The starting design is an 80-residue minibinder that sits against the regulatory protein RecX from Chloroflexota, using its first helix, two strands and a loop near its N-terminus. All structures here are computed rather than measured, as is every judgement of whether an edit strengthens, weakens or preserves binding.

Target sequence: MATVTGMEVQKRNKKRVNVYLDGDYAFSLSLDDAARLRKGQVLTDGEVDTLRRIDAVSRAMDTAAHFLSYRPRSVQEVRRKLEEHDISADVVELALEKLDAMGYLDDHAFAAFWVNERSNSKPLSPKALKYELRQKGIEDPIIAEVVGESAPEDEMAYRAAHNRALRLRGSTRIDFRTKISGLLQRRGFSYSVIKSTLRQLEAELEADDPNFFSSTGEDGADMDEVND

Starting design: MKKKKVSFLPIPEPLKEGGKTKFVEIVWLDPDTGEIKSVSLPKKKVQKFMQKLYDLRKKNGKGEVSSEELEELAKEVLKE

This is the structural model for those sequences.
Amino acid sequence: MATVTGMEVQKRNKKRVNVYLDGDYAFSLSLDDAARLRKGQVLTDGEVDTLRRIDAVSRAMDTAAHFLSYRPRSVQEVRRKLEEHDISADVVELALEKLDAMGYLDDHAFAAFWVNERSNSKPLSPKALKYELRQKGIEDPIIAEVVGESAPEDEMAYRAAHNRALRLRGSTRIDFRTKISGLLQRRGFSYSVIKSTLRQLEAELEADDPNFFSSTGEDGADMDEVND
Amino acid sequence: MKKKKVSFLPIPEPLKEGGKTKFVEIVWLDPDTGEIKSVSLPKKKVQKFMQKLYDLRKKNGKGEVSSEELEELAKEVLKE
Repeated sequence: MATVTGMEVQKRNKKRVNVYLDGDYAFSLSLDDAARLRKGQVLTDGEVDTLRRIDAVSRAMDTAAHFLSYRPRSVQEVRRKLEEHDISADVVELALEKLDAMGYLDDHAFAAFWVNERSNSKPLSPKALKYELRQKGIEDPIIAEVVGESAPEDEMAYRAAHNRALRLRGSTRIDFRTKISGLLQRRGFSYSVIKSTLRQLEAELEADDPNFFSSTGEDGADMDEVND
Repeated sequence: MKKKKVSFLPIPEPLKEGGKTKFVEIVWLDPDTGEIKSVSLPKKKVQKFMQKLYDLRKKNGKGEVSSEELEELAKEVLKE
């Protein structure tokens, strides 16, 4: 049993009311929910628990909204974020339901966003993109659609490796192949694509600069000296 | 020191029509004036707003958005 001893509209959000029970702050409610209470009203423990849960869902939604304000998120990303704040499973699911009803959650929109961002910042193989989307909780039909609309694997491998390849001017051919294949392998590209991408990059770099690669066994010294 | 940017977007109860959410309100504190500002968006435009907000944060660098920029973004989304 607890007595409502005060109610005050929040300064920063005039649509919410701070409710005080037995002299202490207890929870915050919407204007509509707060209108059902009166100063001096006695609440059962069950009624207090219900109101605390309503407030907990509202705070979970505020946490999610902040998270969503920085970029589109998958449902699973938002769920995990809320779980990190020690929010109970039933509160998390109610917050997700409300966010979905308001249009904040759309796994197809997220998946399209994610594929576009990866193609521009960190090109990945189709296999690696599918893996990342699965880790974000995206369903297979959506994954197949958005990845199927992305660039071909060989084009992505070239994009992934090109800038790193340019920075390897002066390396031995073996060192170049080791570093580029390692990069592409970590990005999930198939062996056949890695092999063809290496051939393409080596041919382009040597066509532009016949001396791009150093001779085997030479450490920054005069490269021509070592070949004999 | 601190750049004057929007930090939070509290979620008020949405407008419903026939038991369905039709509009949602985006609310923020203008750090330059201390005013609480808002815009009402159709539910179907929320994803477009979020994508445009992301693009704007990326354009500005460091992910910062001013209150004026957020107002203009909302107007742009509502026109479309």

Binder Ile11, Pro14 and Val24 gather around target Met102, while binder Ile26, Val46 and Met50 lie against target Tyr104. Along the binder's first helix, Lys43, Gln47 and Arg57 hydrogen-bond to the target backbone, and Tyr54 and Lys58 engage target Glu117. On the second strand, binder Glu25 forms a salt bridge with target Lys15.

## Step 1: P14A and E25D

Together, P14A and E25D push predicted binding sharply downward. Binder Pro14, on the first strand, rests against target Met102, which the smaller alanine only grazes. Binder Asp25 keeps the salt bridge to target Lys15 despite its shorter reach. Lost nonpolar packing is a plausible cause, but the edits cannot be separated, and neither is kept.

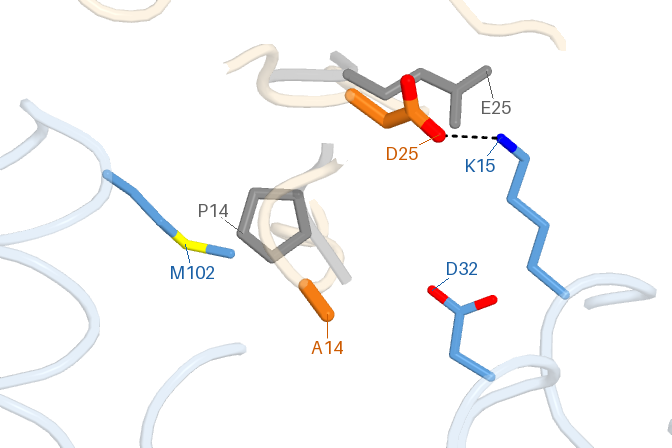
E25D and P14A are shown with target Lys15, Asp32 and Met102, with old side chains in gray, new ones in orange and target residues in blue. In every panel, a dashed line is a polar contact in that particular model; the text counts only contacts that most of the models share.

## Step 2: I26Y and I36V

Within the binder, I26Y and I36V leave predicted affinity about the same. Tyr26, on the binder's second strand, meets target Tyr104 as isoleucine did. On the third strand, valine gives up a marginal contact with target Arg12, while binder Gln51 settles against target Phe113. These small exchanges bring no evident advantage, so the starting design stays.

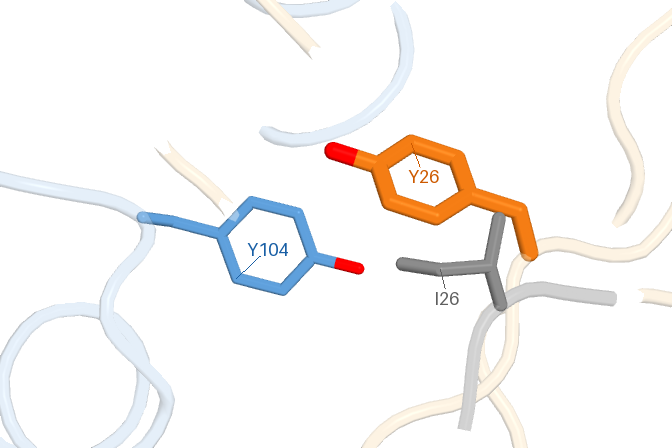
I26Y is shown beside target Tyr104.

## Step 3: I11L and L53Y

For the I11L and L53Y variant, the computed result is a large loss in binding. In the binder loop, Ile11 contacts target Met61, Ala65 and Met102 and makes a backbone hydrogen bond to Asp62; leucine retains only a faint touch on Met102. Binder Tyr53 adds a hydrogen bond to the backbone of target Ser69, but neighbouring Tyr54 leaves target Phe113 for new contacts around Tyr70. Binder Ile26 and Met50 also lose packing. The new bonds apparently cannot offset this disruption, and both edits are dropped.

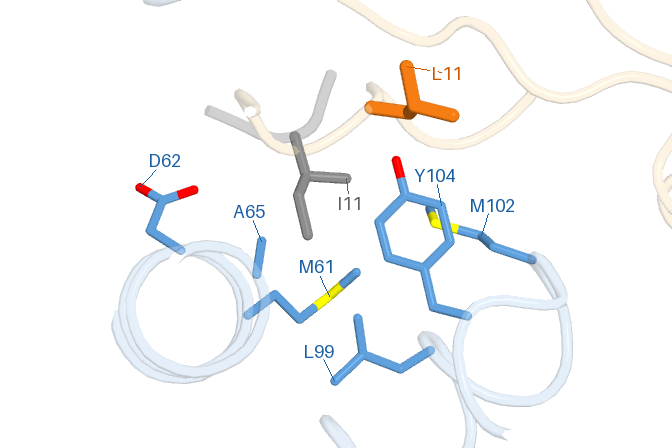
I11L is shown among target Met61, Asp62, Ala65, Leu99, Met102 and Tyr104.

## Step 4: P14A and R57A

In short, P14A with R57A is expected to bind far worse. The variant cannot be placed reliably on the target, so its contacts are unknown. Alanine lacks the reach and polar group with which binder Arg57 lies on target Tyr70 and bonds to the Ser69 backbone, and P14A again trims a partner of target Met102. Either could matter, and neither is retained.

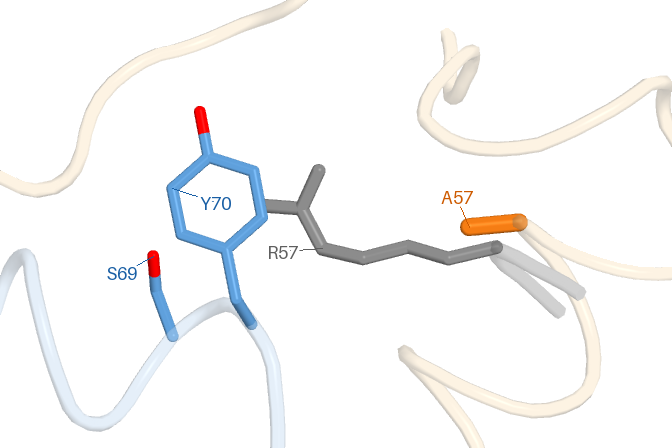
R57A is shown with target Ser69 and Tyr70, with the variant laid onto the earlier design's pose.

## Step 5: I11W and Y54D

The modelled reading of I11W with Y54D is a large loss of affinity. No dependable binding arrangement emerges. Tryptophan may be too bulky for the binder loop's site by target Met61 and Ala65. Aspartate removes the binder ring that lay against target Arg71 and Phe113, and could put a negative charge near Glu117. The pair is discarded.

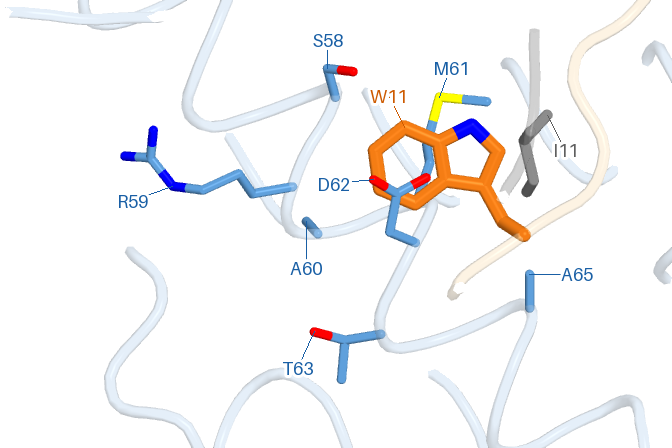
I11W is superimposed on the earlier design's pose, near target residues including Met61, Asp62 and Ala65.

## Step 6: L9P and I11A

According to the prediction, the L9P and I11A variant binds worse than the best design so far. Binder Pro9 gains packing on target Ala65 and Ser69, where leucine had no stable contact, but Ala11 only brushes the patch that isoleucine occupied. Proline also restricts the backbone and removes an amide hydrogen, which may alter how the loop lies. The starting design remains.

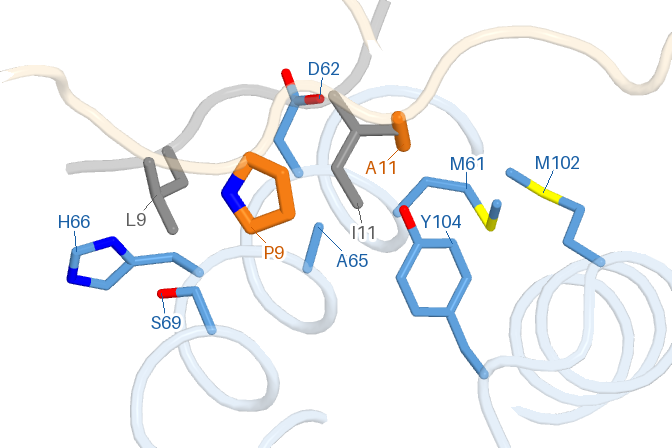
I11A and L9P are shown with target residues including Met61, Asp62, Ala65, His66 and Ser69.

## Step 7: Q51N and L53I

Q51N and L53I drive predicted binding steeply downward. Both lie in the binder's first helix, where Gln51 skims target Pro72 and Phe113 and Leu53 rests on target Ser69. The variant's placement is too uncertain for contacts to explain the loss. Asparagine and isoleucine generally favor helices less than the residues they replace, which may contribute. Neither is adopted.

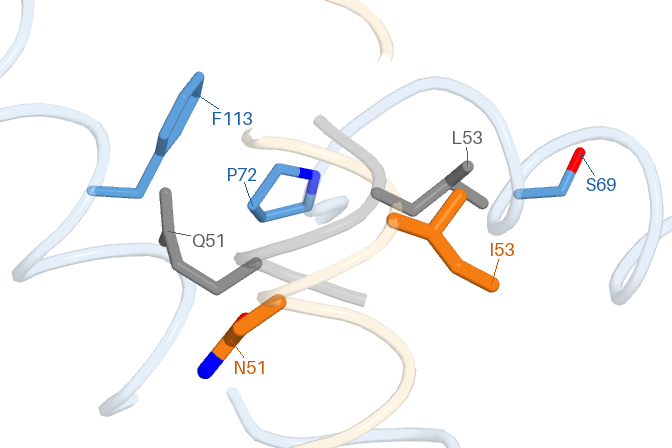
L53I and Q51N are shown with target Ser69, Pro72 and Phe113.

## Step 8: E25K and Q47R

Introducing E25K and Q47R greatly decreases the binder's computed affinity. Again there is no trustworthy pose. Lysine at binder position 25 would face target Lys15 with a like charge, and the longer arginine may not reproduce the bonds from binder Gln47 to the backbone of target Gly103 and Tyr104. Both edits are set aside.

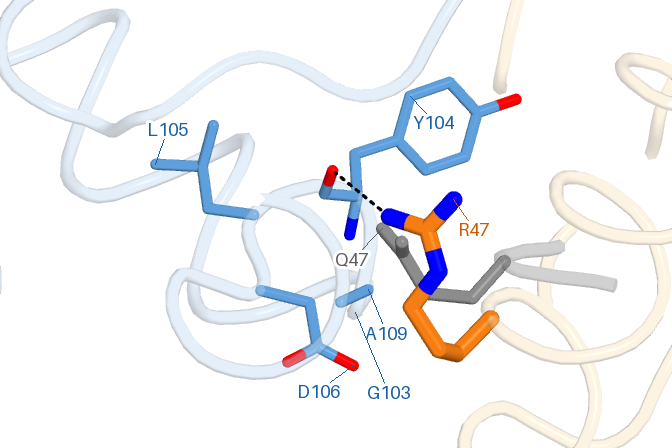
Q47R is shown with target Gly103, Tyr104, Leu105, Asp106 and Ala109.

## Step 9: E13F and E25N

For E13F with E25N, predicted binding falls far below that of the best design so far. Binder Glu13 only grazes target Lys98, and phenylalanine finds no lasting partner. Neutral Asn25 loses the salt bridge to target Lys15, while binder Ile11 and Ile26 lose their packing on target Met102 and Tyr104, respectively. The result is consistent with a useful charge pair, without isolating it. Neither edit is kept.

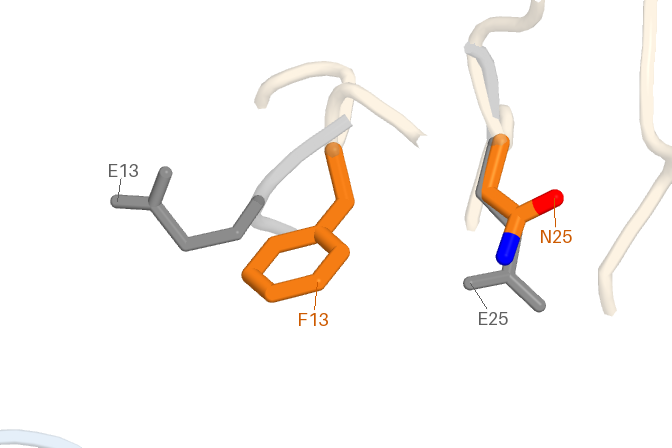
E13F and E25N are shown with the old binder laid onto the new pose, with no target residue close enough to draw.

## Step 10: L53I and R57I

The prediction for L53I with R57I is, briefly, much weaker binding. Binder Ile53 scarcely reaches target Ser69. Binder Ile57 still meets target Tyr70, but its hydrocarbon side chain cannot bond to the Ser69 backbone. Elsewhere, contacts form with target Leu68 and Tyr70 while some packing on Met102, Tyr104 and Phe113 disappears, suggesting a less favorable seating. The starting design stands.

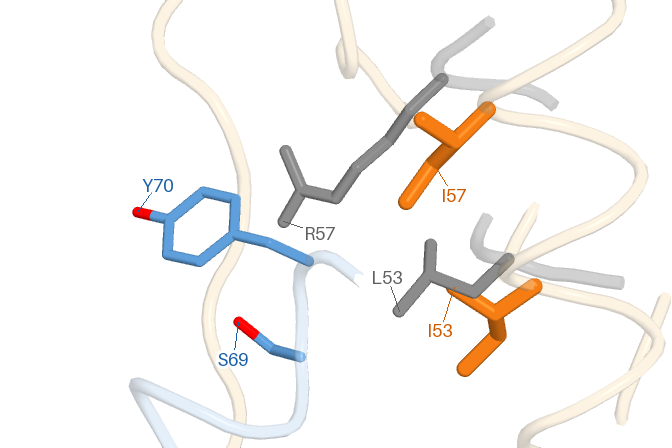
R57I and L53I are shown beside target Ser69 and Tyr70.

## Step 11: L15I and V46I

The computed assessment of L15I with V46I is a gain in affinity. Binder position 15, on the first strand, has no stable target contact before or after. In the first helix, Ile46 covers target Gly103 and Tyr104 as valine did. Its extra carbon may fill that space better, although the unchanged contacts do not establish a cause. Both edits are carried forward.

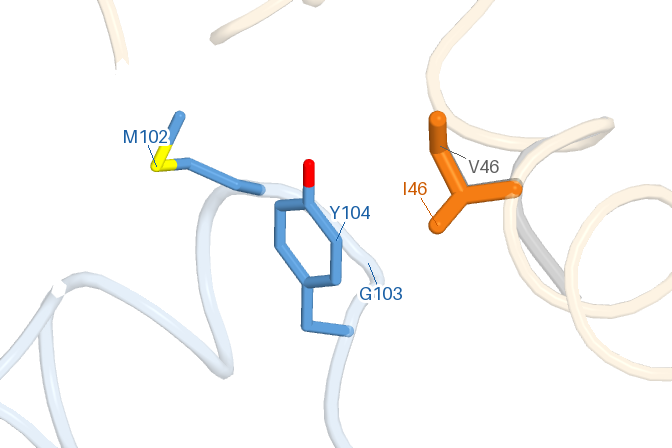
V46I is shown with target Met102, Gly103 and Tyr104.

## Step 12: I11M and Q47H

The I11M and Q47H variant is predicted to bind worse than the best design so far. Binder Met11 keeps isoleucine's packing partners, adding target Tyr104 and a backbone hydrogen bond to Asp62. Binder His47 lies against target Pro72 and Ala109 but lacks glutamine's bonds to the Gly103 and Tyr104 backbone. That loss may outweigh the loop's added contacts, and the pair is dropped.

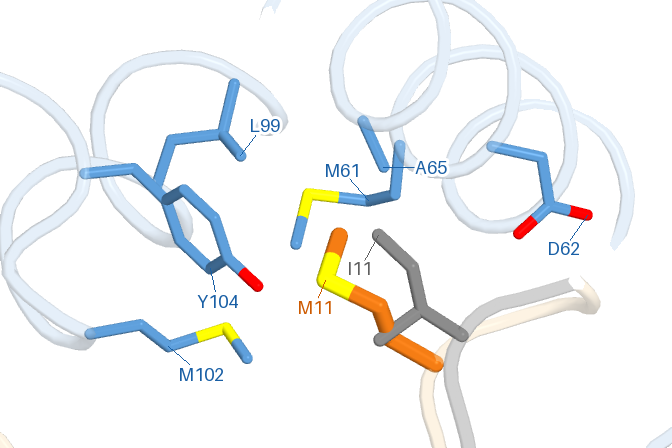
I11M is shown among target Met61, Asp62, Ala65, Leu99, Met102 and Tyr104.

## Step 13: P10I and A74L

P10I and A74L move modelled binding downward. Binder Pro10 rests on target Arg16 and Asp62, whereas isoleucine contacts Asn13 instead. Position 74, in the binder's second helix, makes no steady contact in either form. The rigid proline may help shape the loop, though an indirect effect of Leu74 is possible. Neither edit is retained.

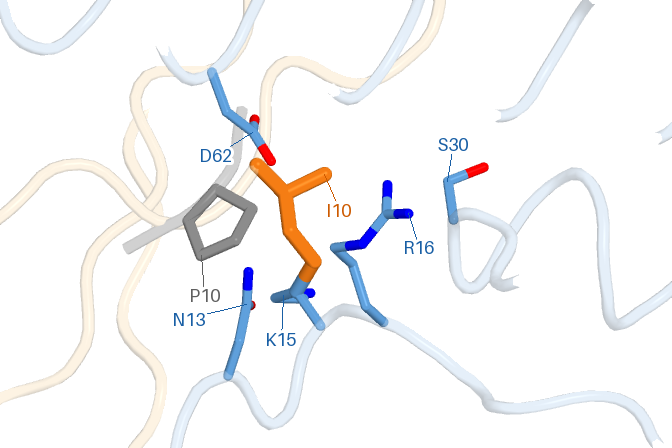
P10I is shown with target Asn13, Lys15, Arg16, Ser30 and Asp62.

## Step 14: T21V and M50L

Within the binder, T21V and M50L increase predicted affinity. On the second strand, Val21 turns threonine's glancing contact with target Ala101 and Met102 into packing, plausibly because a methyl suits this nonpolar surface better than a hydroxyl. Binder Leu50 touches target Leu68 and Tyr104 more lightly than methionine did, and binder Val24 loses its packing on Tyr104. The contacts thus point toward Val21 without proving its role. Both edits are kept.

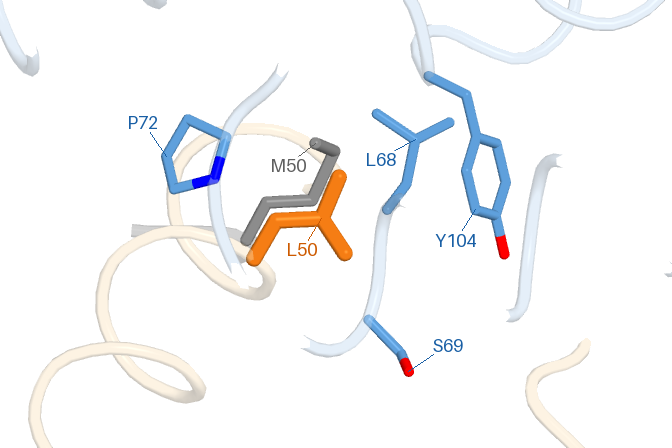
M50L is shown with target Leu68, Ser69, Pro72 and Tyr104.

## Step 15: E13S and Y54W

For E13S with Y54W, the computed result is a loss in binding relative to the best design so far. Binder Ser13 sheds only marginal contacts. Binder Trp54 bonds to the backbone of target Leu68 and lies along Tyr70, Arg71 and Pro72, but gives up tyrosine's contact with Phe113 and hydrogen bond to Glu117. Binder Gln47 also leaves target Ala109. Tyrosine's ring and hydroxyl appear to fit this site better, and the edits are discarded.

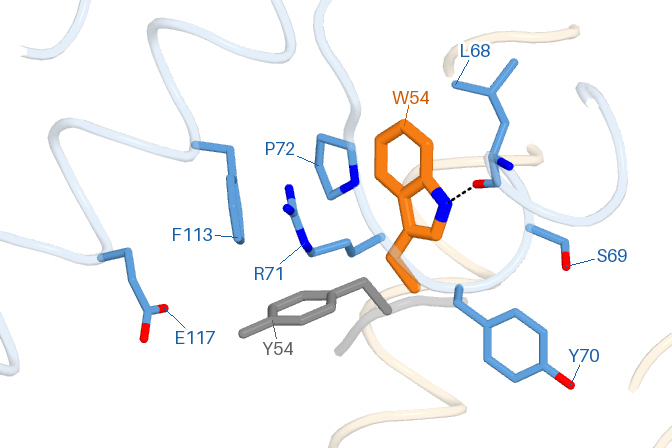
Y54W is shown with target residues including Leu68, Arg71, Phe113 and Glu117.

## Step 16: I11A and I36T

In short, I11A with I36T is expected to bind better. Binder Ala11 trades packing on target Ala65, Met102 and Tyr104 for contact with Met61 and a backbone hydrogen bond to Asp62. Nearby, binder Phe8 now meets target Asp62 and His66, and binder Leu9 forms a backbone-to-backbone hydrogen bond with His66. Binder Thr36 exchanges isoleucine's contact with target Arg12 for packing on Lys14 and a bond to its backbone, while binder Val21 loses target Ala101. Because I11A fared worse alongside L9P, its value probably depends on the surrounding sequence. Both edits are carried forward.

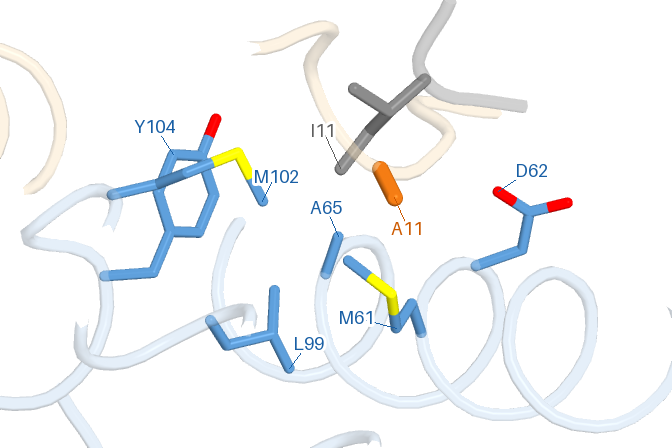
I11A is shown among target Met61, Asp62, Ala65, Leu99, Met102 and Tyr104.

## The final design and the target's preferences

The best design overall carries I11A, L15I, T21V, I36T, V46I and M50L. It is predicted to bind far better than the start, with a confidently modelled interface.

Final design: MKKKKVSFLPAPEPIKEGGKVKFVEIVWLDPDTGETKSVSLPKKKIQKFLQKLYDLRKKNGKGEVSSEELEELAKEVLKE

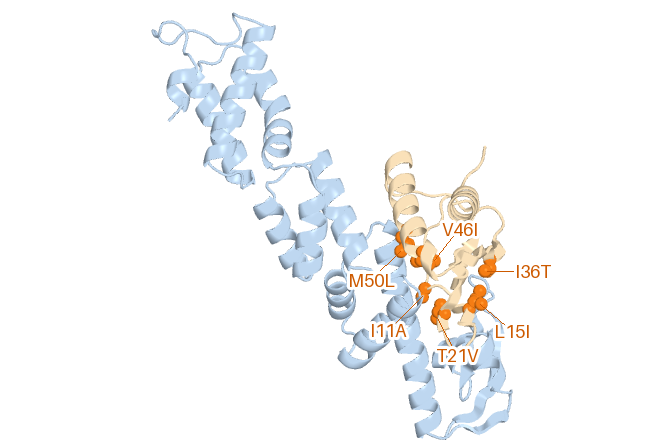
The whole final complex is shown with the target in pale blue, the binder in pale orange and the side chains that differ from the start as orange spheres.

The predictions favor compact nonpolar side chains around target Met102 and Tyr104, supplied by binder Pro12, Pro14, Val21, Val24, Ile46 and Leu50. Along the binder's first helix, they favor Lys43, Gln47 and Arg57 for hydrogen bonds to the target backbone, Leu53 against target Ser69, and Tyr54 and Lys58 at target Glu117. The target loop bearing Lys14 and Lys15 suits an acidic residue at binder position 25 and, apparently, a small hydrogen-bonding one at 36. Binder position 11 can be small when Phe8 and Leu9 engage target His66.

Since every edit came paired with another, the cautions about single positions remain inferences. The predictions favor avoiding alanine at binder position 14, loss of the negative charge at 25, isoleucine or tyrosine at 53, and replacements that sacrifice the hydrogen bonds of Gln47, Tyr54 or Arg57.